The surface that the binder covers on the target, a zinc finger PHD-type domain-containing protein from Ixodes (possibly one domain of it), is largely helical and greasy. Aromatic and aliphatic side chains make up its middle, acidic residues are scattered among them, and a loop containing Tyr, Leu and Gly lies at one edge. The binder is a 67-residue minibinder that meets this surface with its first and third helices, while its second helix contributes little. Every structure and every binding outcome described here was computed; none was measured at the bench.

Target sequence: MGYTKTPNVCSVRWGKDNEVKARNRFIADEAPKHRGFEVKMCGLLVDSEKPYLGASPDGIVSCGCCDDAVLEIKCPATCANLKIDQAKSVLPYLDNNSARLKEDHAHYAQVQMQMALAKTTRAFFVVYTNVDLSGEEVLFNECFWNTTMSIAEEFYFSYVFPEIHGRELLKKIKDANDMCICKTQKSGSVLRCDACDRAVHMKCVKLRRMPKRWVCSACQL

Starting binder sequence, the first template: GRFDLSEIFLILAELAALLSSNRGNMEGARDFFEEIMDRSEIKDPEFREFLRRLFDLFIEFFERRRR

The two are predicted to dock like this:
């Protein structure tokens, strides 16, 4: 069973080991600039008013001289032996000239959400390689957050929440894929026989509207 | 294979960021989505197909909203 054994045991350890190294190097580089510098681990942050919002920053930075900040660390394996000045040309999330986090990348949205949930206006976005570290300060962008949140919330409640609440739809699709005469995977509505509970795809029995009751061919005999 | 609702919402926000720029494109958003699917521990093929359908719907939804 090659599928159950991960060939990445070394890369799992590499990820854990590099995150710890990156955090320690960030602290060593940043702490002398501050009074009482501290990085605390945090678990999952959840918004009490919007519990579908969650984030797990790599830490919360505090000191006696500055506002708290979120810490997010990236350890790109593809750039493990490159300095950041070289890595910026390879990594899709860094600007090729400034090495700053691109605002049109998923990591920017991640950091913005972390700040929103941690209620900070600052984040350190850290990129670590075996030979270099950058620690960019990213500021909370309220306009981006409000715009992006509005789009994501509308989609979530229009499509995702109804489907999650109707988890039974996924089960019905699975049952029909397993039991239908077509023996194929299809999307769409599923019928269950009232007599034997056999599941079929509605389009495979040529119905266009969900009937209140349905009985399969085998049970009609 | 349980999915976390807050992870789905974060993925939607990240996709919206990728699609909002002149450098954002379908291939970039799809590459990001497939990376998430590959790194996830979700093995249930029906649930993975559900997530792919959600991705396709989000792309259509976002494109209509962006105009």

The first mutant carried two mutations in the binder's third helix, Phe58→Trp and Phe61→His. In the template, Phe58 packed against the target's Phe155, and Phe61 lay against the target's Glu154, Phe155 and Tyr159. The pair was expected to weaken binding, so the template stayed as it was. The model did not settle on a trustworthy placement for the mutant, so its new contacts could not be read. His is smaller and more polar than Phe, which may have suited this greasy patch poorly, but the two changes were not separated.

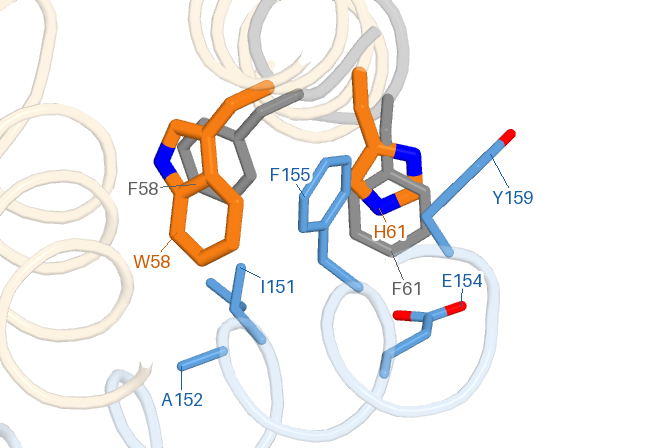
Binder mutations Phe58→Trp and Phe61→His near the target's Ile151, Ala152, Glu154, Phe155 and Tyr159, with old side chains gray, new ones orange and target residues blue. Only one of the repeated predictions is pictured each time, with dashes for its possible hydrogen bonds; the text counts only contacts that most of the models share.

The next mutant, again on the starting binder, was Phe9→Leu in the first helix. Phe9 was the binder's most connected residue, touching the target's Tyr52, Leu53, Met113, Met149, Ala152, Glu153 and Tyr156. The predicted verdict on Phe9→Leu was reduced binding, and the template was kept. No reliable placement emerged for Leu9. The likely reason is size: Leu is smaller than Phe and has no ring to spread over so many neighbors.

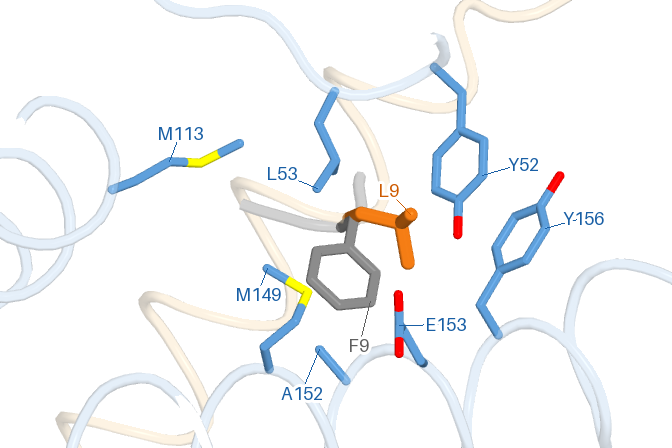
Binder mutation Phe9→Leu, with the target's Tyr52, Leu53, Met113, Met149, Ala152, Glu153 and Tyr156.

Phe61→Leu returned to the third helix and to the side chain resting on the target's Glu154, Phe155 and Tyr159. Phe61→Leu — predicted call: worse. The starting binder remained the template. The interface was again not predicted with confidence, so the loss could not be traced to particular contacts. Leu is greasy but not aromatic, and that may matter beside the target's two aromatic residues.

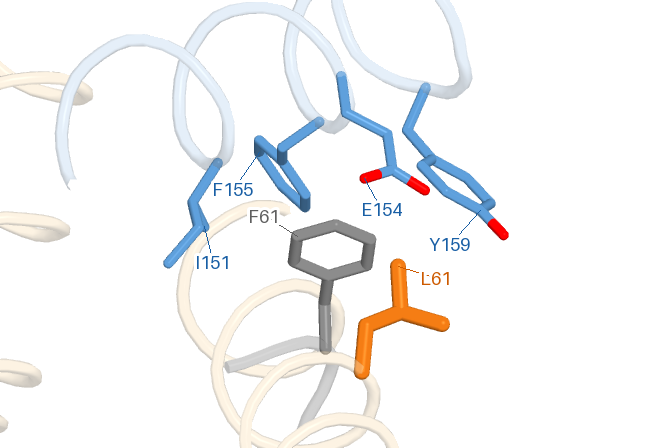
Binder mutation Phe61→Leu, with the target's Ile151, Glu154, Phe155 and Tyr159.

Phe61→Tyr changed the same residue, with the same three target neighbors, but kept the ring and added a hydroxyl. Predicted binding to the target, given Phe61→Tyr, dropped, and the template did not change. The model gave no dependable position for Tyr61. An aromatic ring alone was evidently not enough in the prediction; the added polar group may have been unwelcome.

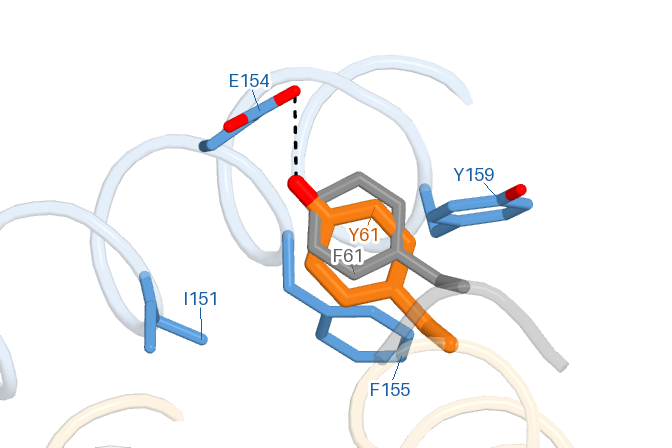
Binder mutation Phe61→Tyr, with the target's Ile151, Glu154, Phe155 and Tyr159.

Ser6→Gln lay near the start of the first helix, where Ser6 touched only the target's Gly54. After Ser6→Gln, the binder was predicted to bind tighter, and this mutant became the new template. Gln6 hydrogen-bonded through its side chain to the backbone of the target's Pro51 and packed against Leu53 and Gly54, while the binder as a whole shifted somewhat on the target. The longer, polar side chain probably reached more of this loop than Ser could.

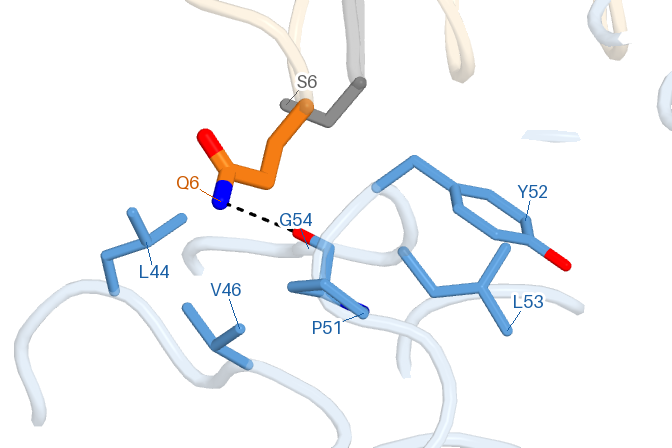
Binder mutation Ser6→Gln, with the target's Leu44, Val46, Pro51, Tyr52, Leu53 and Gly54.

On the Gln6 template, Phe61→Met replaced the aromatic residue that still lay on the target's Glu154, Phe155 and Tyr159. Phe61→Met was expected to weaken binding severely, and the template was retained. No contacts could be assigned to Met61 with any confidence. Met is greasy and flexible but lacks a ring, so lost aromatic character is again a plausible cause.

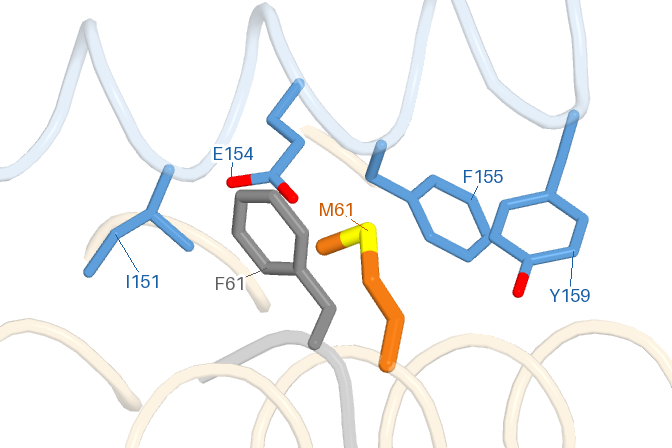
Binder mutation Phe61→Met, with the target's Ile151, Glu154, Phe155 and Tyr159.

Asn25→Lys fell in the loop between the binder's first two helices, where Asn25 had no lasting contact with the target. The predicted verdict on Asn25→Lys was greatly reduced binding, leaving the Gln6 template in place. The new Lys could not be placed reliably. The mutation added a positive charge, but nothing in the contacts explains so large a loss.

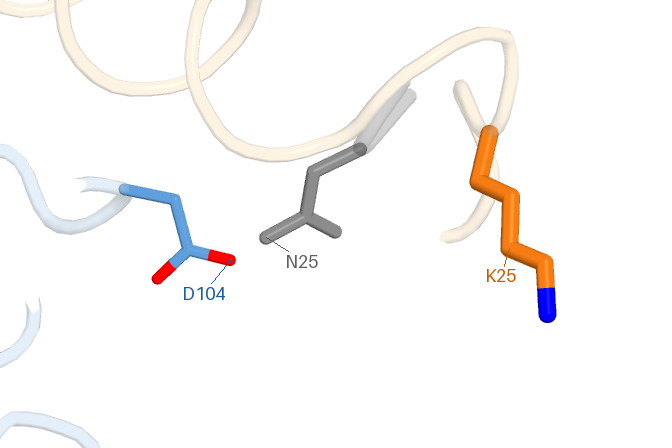
Binder mutation Asn25→Lys near the target's Asp104, with the mutant laid onto the earlier design's pose.

Glu41→Lys reversed a charge in the loop between the second and third helices, another position without a steady target contact. Glu41→Lys — predicted call: worse. The template was unchanged. Lys41 came only marginally within reach of the target's Thr6, and that faint contact does not account for the result.

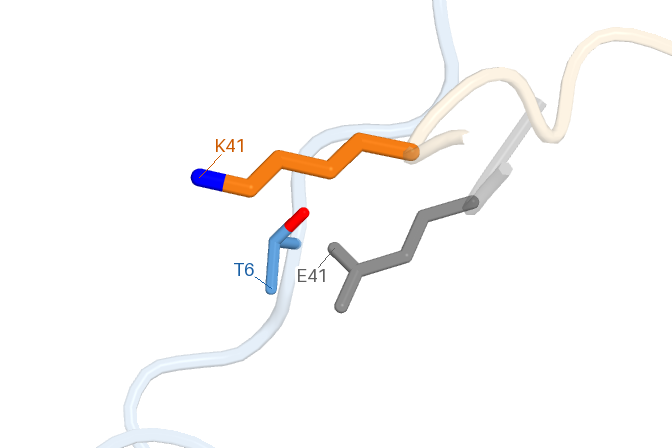
Binder mutation Glu41→Lys near the target's Thr6, with the old binder laid onto the new pose.

The following mutant paired Leu57→Phe with Phe58→Met in the third helix. Leu57 packed on the target's Phe155 and Tyr159, and Phe58 on Phe155. Predicted binding, given the two mutations together, dropped steeply, and the Gln6 template was kept. The model was not sure of the mutant's placement. Moving the ring from position 58 to position 57 may have disturbed the packing around Phe155, though neither mutation can be blamed alone.

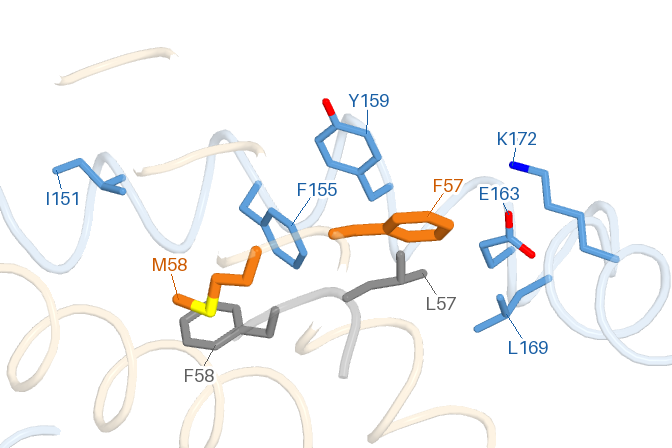
Binder mutations Leu57→Phe and Phe58→Met, with the target's Ile151, Phe155, Tyr159, Glu163, Leu169 and Lys172.

Arg39→Val and Leu57→Lys were then made together. Arg39, at the end of the second helix, had only slight contact with the target's Met1, Gly2 and Val12, whereas Leu57 packed on Phe155 and Tyr159. After this pair, the binder was predicted to bind tighter, and the double mutant became the template. Val39 stayed loosely near Val12, and Lys57 kept its contact with Phe155 but not Tyr159. The binder also shifted: its Phe50 gained the target's Ile164, and its Leu5 lost Tyr156. Lys has a long carbon chain, which may be how it kept some greasy contact, but the gain cannot be divided between the two mutations.

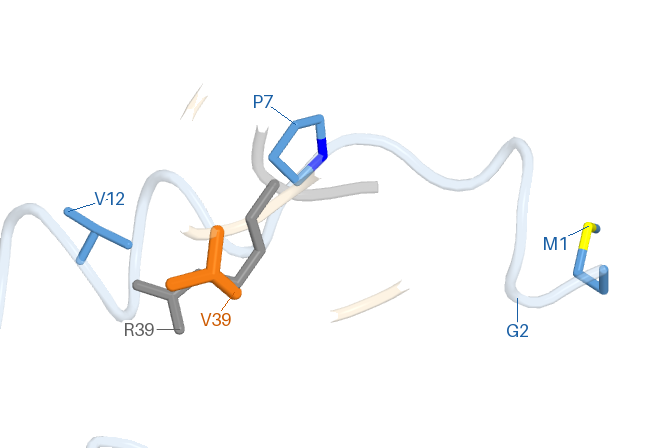
Binder mutation Arg39→Val, with the target's Met1, Gly2, Pro7 and Val12.

Ala13→Phe enlarged a small residue in the first helix that only grazed the target's Ala109, Met113, Thr148 and Ala152. Ala13→Phe was expected to improve binding, and it was carried forward as the template. Phe13 packed firmly against those four residues and also met Phe144, Trp145 and Met149. In exchange, the binder's Arg53 lost its salt bridge with the target's Glu163. A large aromatic side chain probably filled greasy space that Ala had left open.

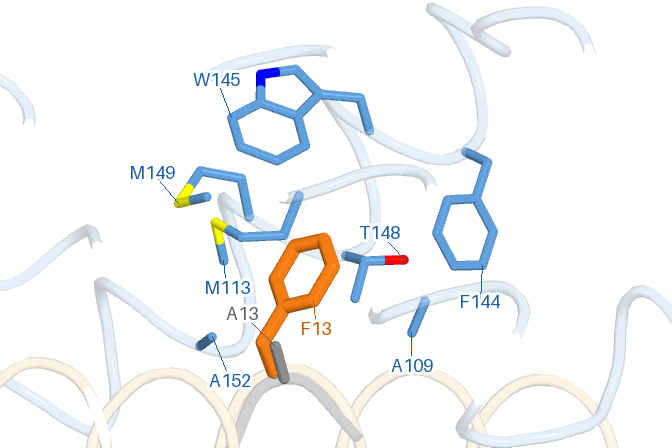
Binder mutation Ala13→Phe, with the target's Ala109, Met113, Phe144, Trp145, Thr148, Met149 and Ala152.

Ala17→Val sat one helical turn further along, where Ala17 packed on the target's Phe144. The predicted verdict on Ala17→Val was reduced binding, so the Phe13 template stayed. Val17 still touched Phe144 and added Asp104 and Ala109. The contacts therefore increased while the prediction worsened, and they offer no explanation.

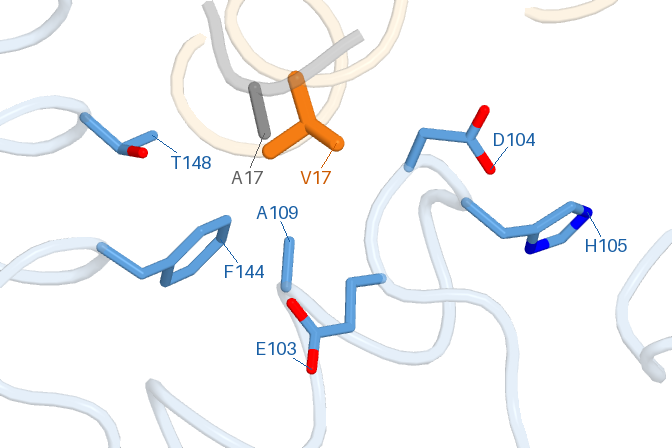
Binder mutation Ala17→Val, with the target's Glu103, Asp104, His105, Ala109, Phe144 and Thr148.

Phe3→Asp and Ala16→Phe were made together. Phe3, in the loop before the first helix, had no steady target contact in this template, and Ala16 packed on the target's Ile151. Phe3→Asp with Ala16→Phe — predicted call: much worse. The template was not replaced. Phe16 gained the target's Ala152 and Phe155, and Gln6 gained Tyr52, but Phe13 lost Ala152 and Phe62 lost Ile151. Asp3 came only faintly near Leu44. The bulky Phe16 may have crowded its neighbors, although the double mutant does not isolate its effect.

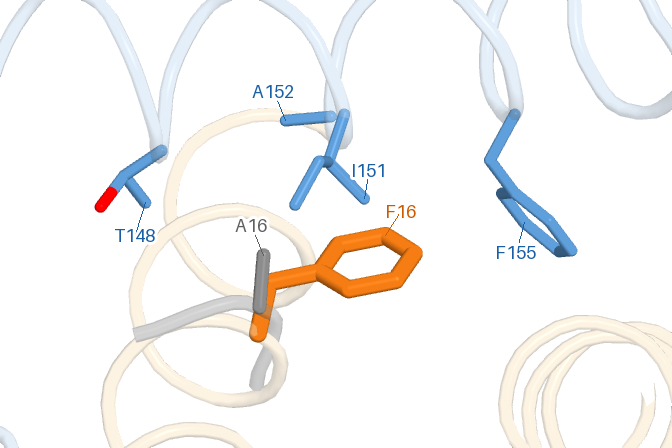
Binder mutation Ala16→Phe, with the target's Thr148, Ile151, Ala152 and Phe155.

Phe9→Leu came up again, now on the Phe13 template and joined by Arg65→Gly. Phe9 still had its seven target neighbors, while Arg65, near the end of the third helix, packed on Ile151 and formed a salt bridge with Glu154. Predicted binding, given both mutations, dropped, and the template was kept. Leu9 held on to Tyr52, Leu53, Met149 and Tyr156 but lost Met113, Ala152 and Glu153; Gly65 made no steady contact. Lost size at one position and lost charge at the other could both have contributed. Phe9→Leu had been predicted to be harmful by itself in the starting binder, but the part played by Arg65→Gly remains unknown.

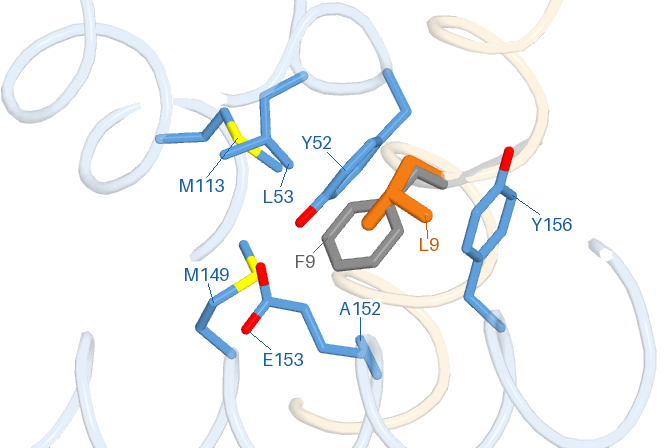
Binder mutation Phe9→Leu, with the target's Tyr52, Leu53, Met113, Met149, Ala152, Glu153 and Tyr156.

Leu54→Gln put a polar side chain in the third helix where Leu54 had packed on the target's Phe155 and Val160. After Leu54→Gln, the binder was predicted to bind tighter, and the mutant became the template. Gln54 gave up Phe155, kept Val160 and hydrogen-bonded to Glu163. Nearby, the binder's Arg53 and Lys57 both formed salt bridges with Glu163, and Lys57 packed on Tyr159 once more. Polar and positively charged side chains probably suit the surroundings of this acidic target residue.

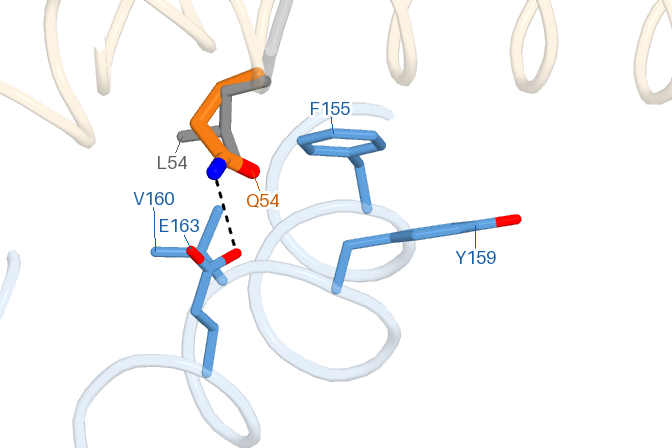
Binder mutation Leu54→Gln, with the target's Phe155, Tyr159, Val160 and Glu163.

Ser21→Asn changed a residue near the end of the first helix that packed on the target's Asp104. Ser21→Asn was expected to leave binding about as it was, and the Gln54 template was kept. Asn21 still packed on Asp104 and hydrogen-bonded through its side chain to the backbone of Glu103, while Lys57 lost its contact with Tyr159. The small gain and the small loss may have offset each other.

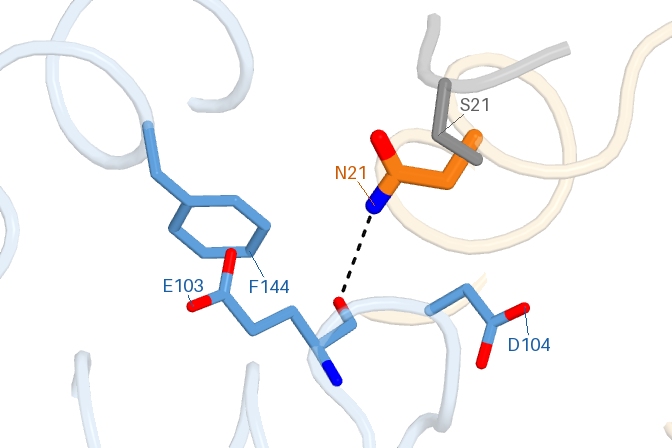
Binder mutation Ser21→Asn, with the target's Glu103, Asp104 and Phe144.

The best design overall was therefore the starting binder with Ser6→Gln, Ala13→Phe, Arg39→Val, Leu54→Gln and Leu57→Lys, and it was predicted to bind far better than the start.

Final binder sequence: GRFDLQEIFLILFELAALLSSNRGNMEGARDFFEEIMDVSEIKDPEFREFLRRQFDKFIEFFERRRR

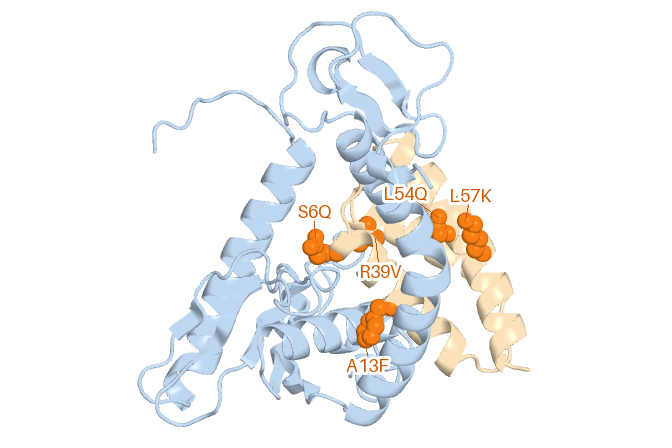
The whole final complex, with the target pale blue, the binder pale orange and the side chains that differ from the start shown as orange spheres.

For the next binder to this target, the predictions favored a greasy, aromatic core bordered by polar and charged side chains. Phe9 and Phe13 anchored the first helix against the target's Met113, Met149 and Ala152; Leu at position 9 was predicted to be worse, and Ala at position 13 left room unused. Phe61 belonged on Phe155 and Tyr159, since Leu, Tyr and Met each lost ground there, as did His alongside a change at position 58. Phe58 is best kept too, though with less certainty, because it was only ever changed together with a neighbor.

Around the target's Glu163, the predictions favored Gln54, with Arg53 and Lys57 alongside; the support for Lys57 is weaker, as it arrived with Arg39→Val. At the loop edge, Gln6 did better than Ser. Extra bulk at position 17 was predicted to hurt, and bulk at position 16 is suspect, though it was tried only alongside Phe3→Asp. Position 21 tolerated either Ser or Asn. New Lys residues at positions 25 and 41 are best avoided, even though the contacts do not show why.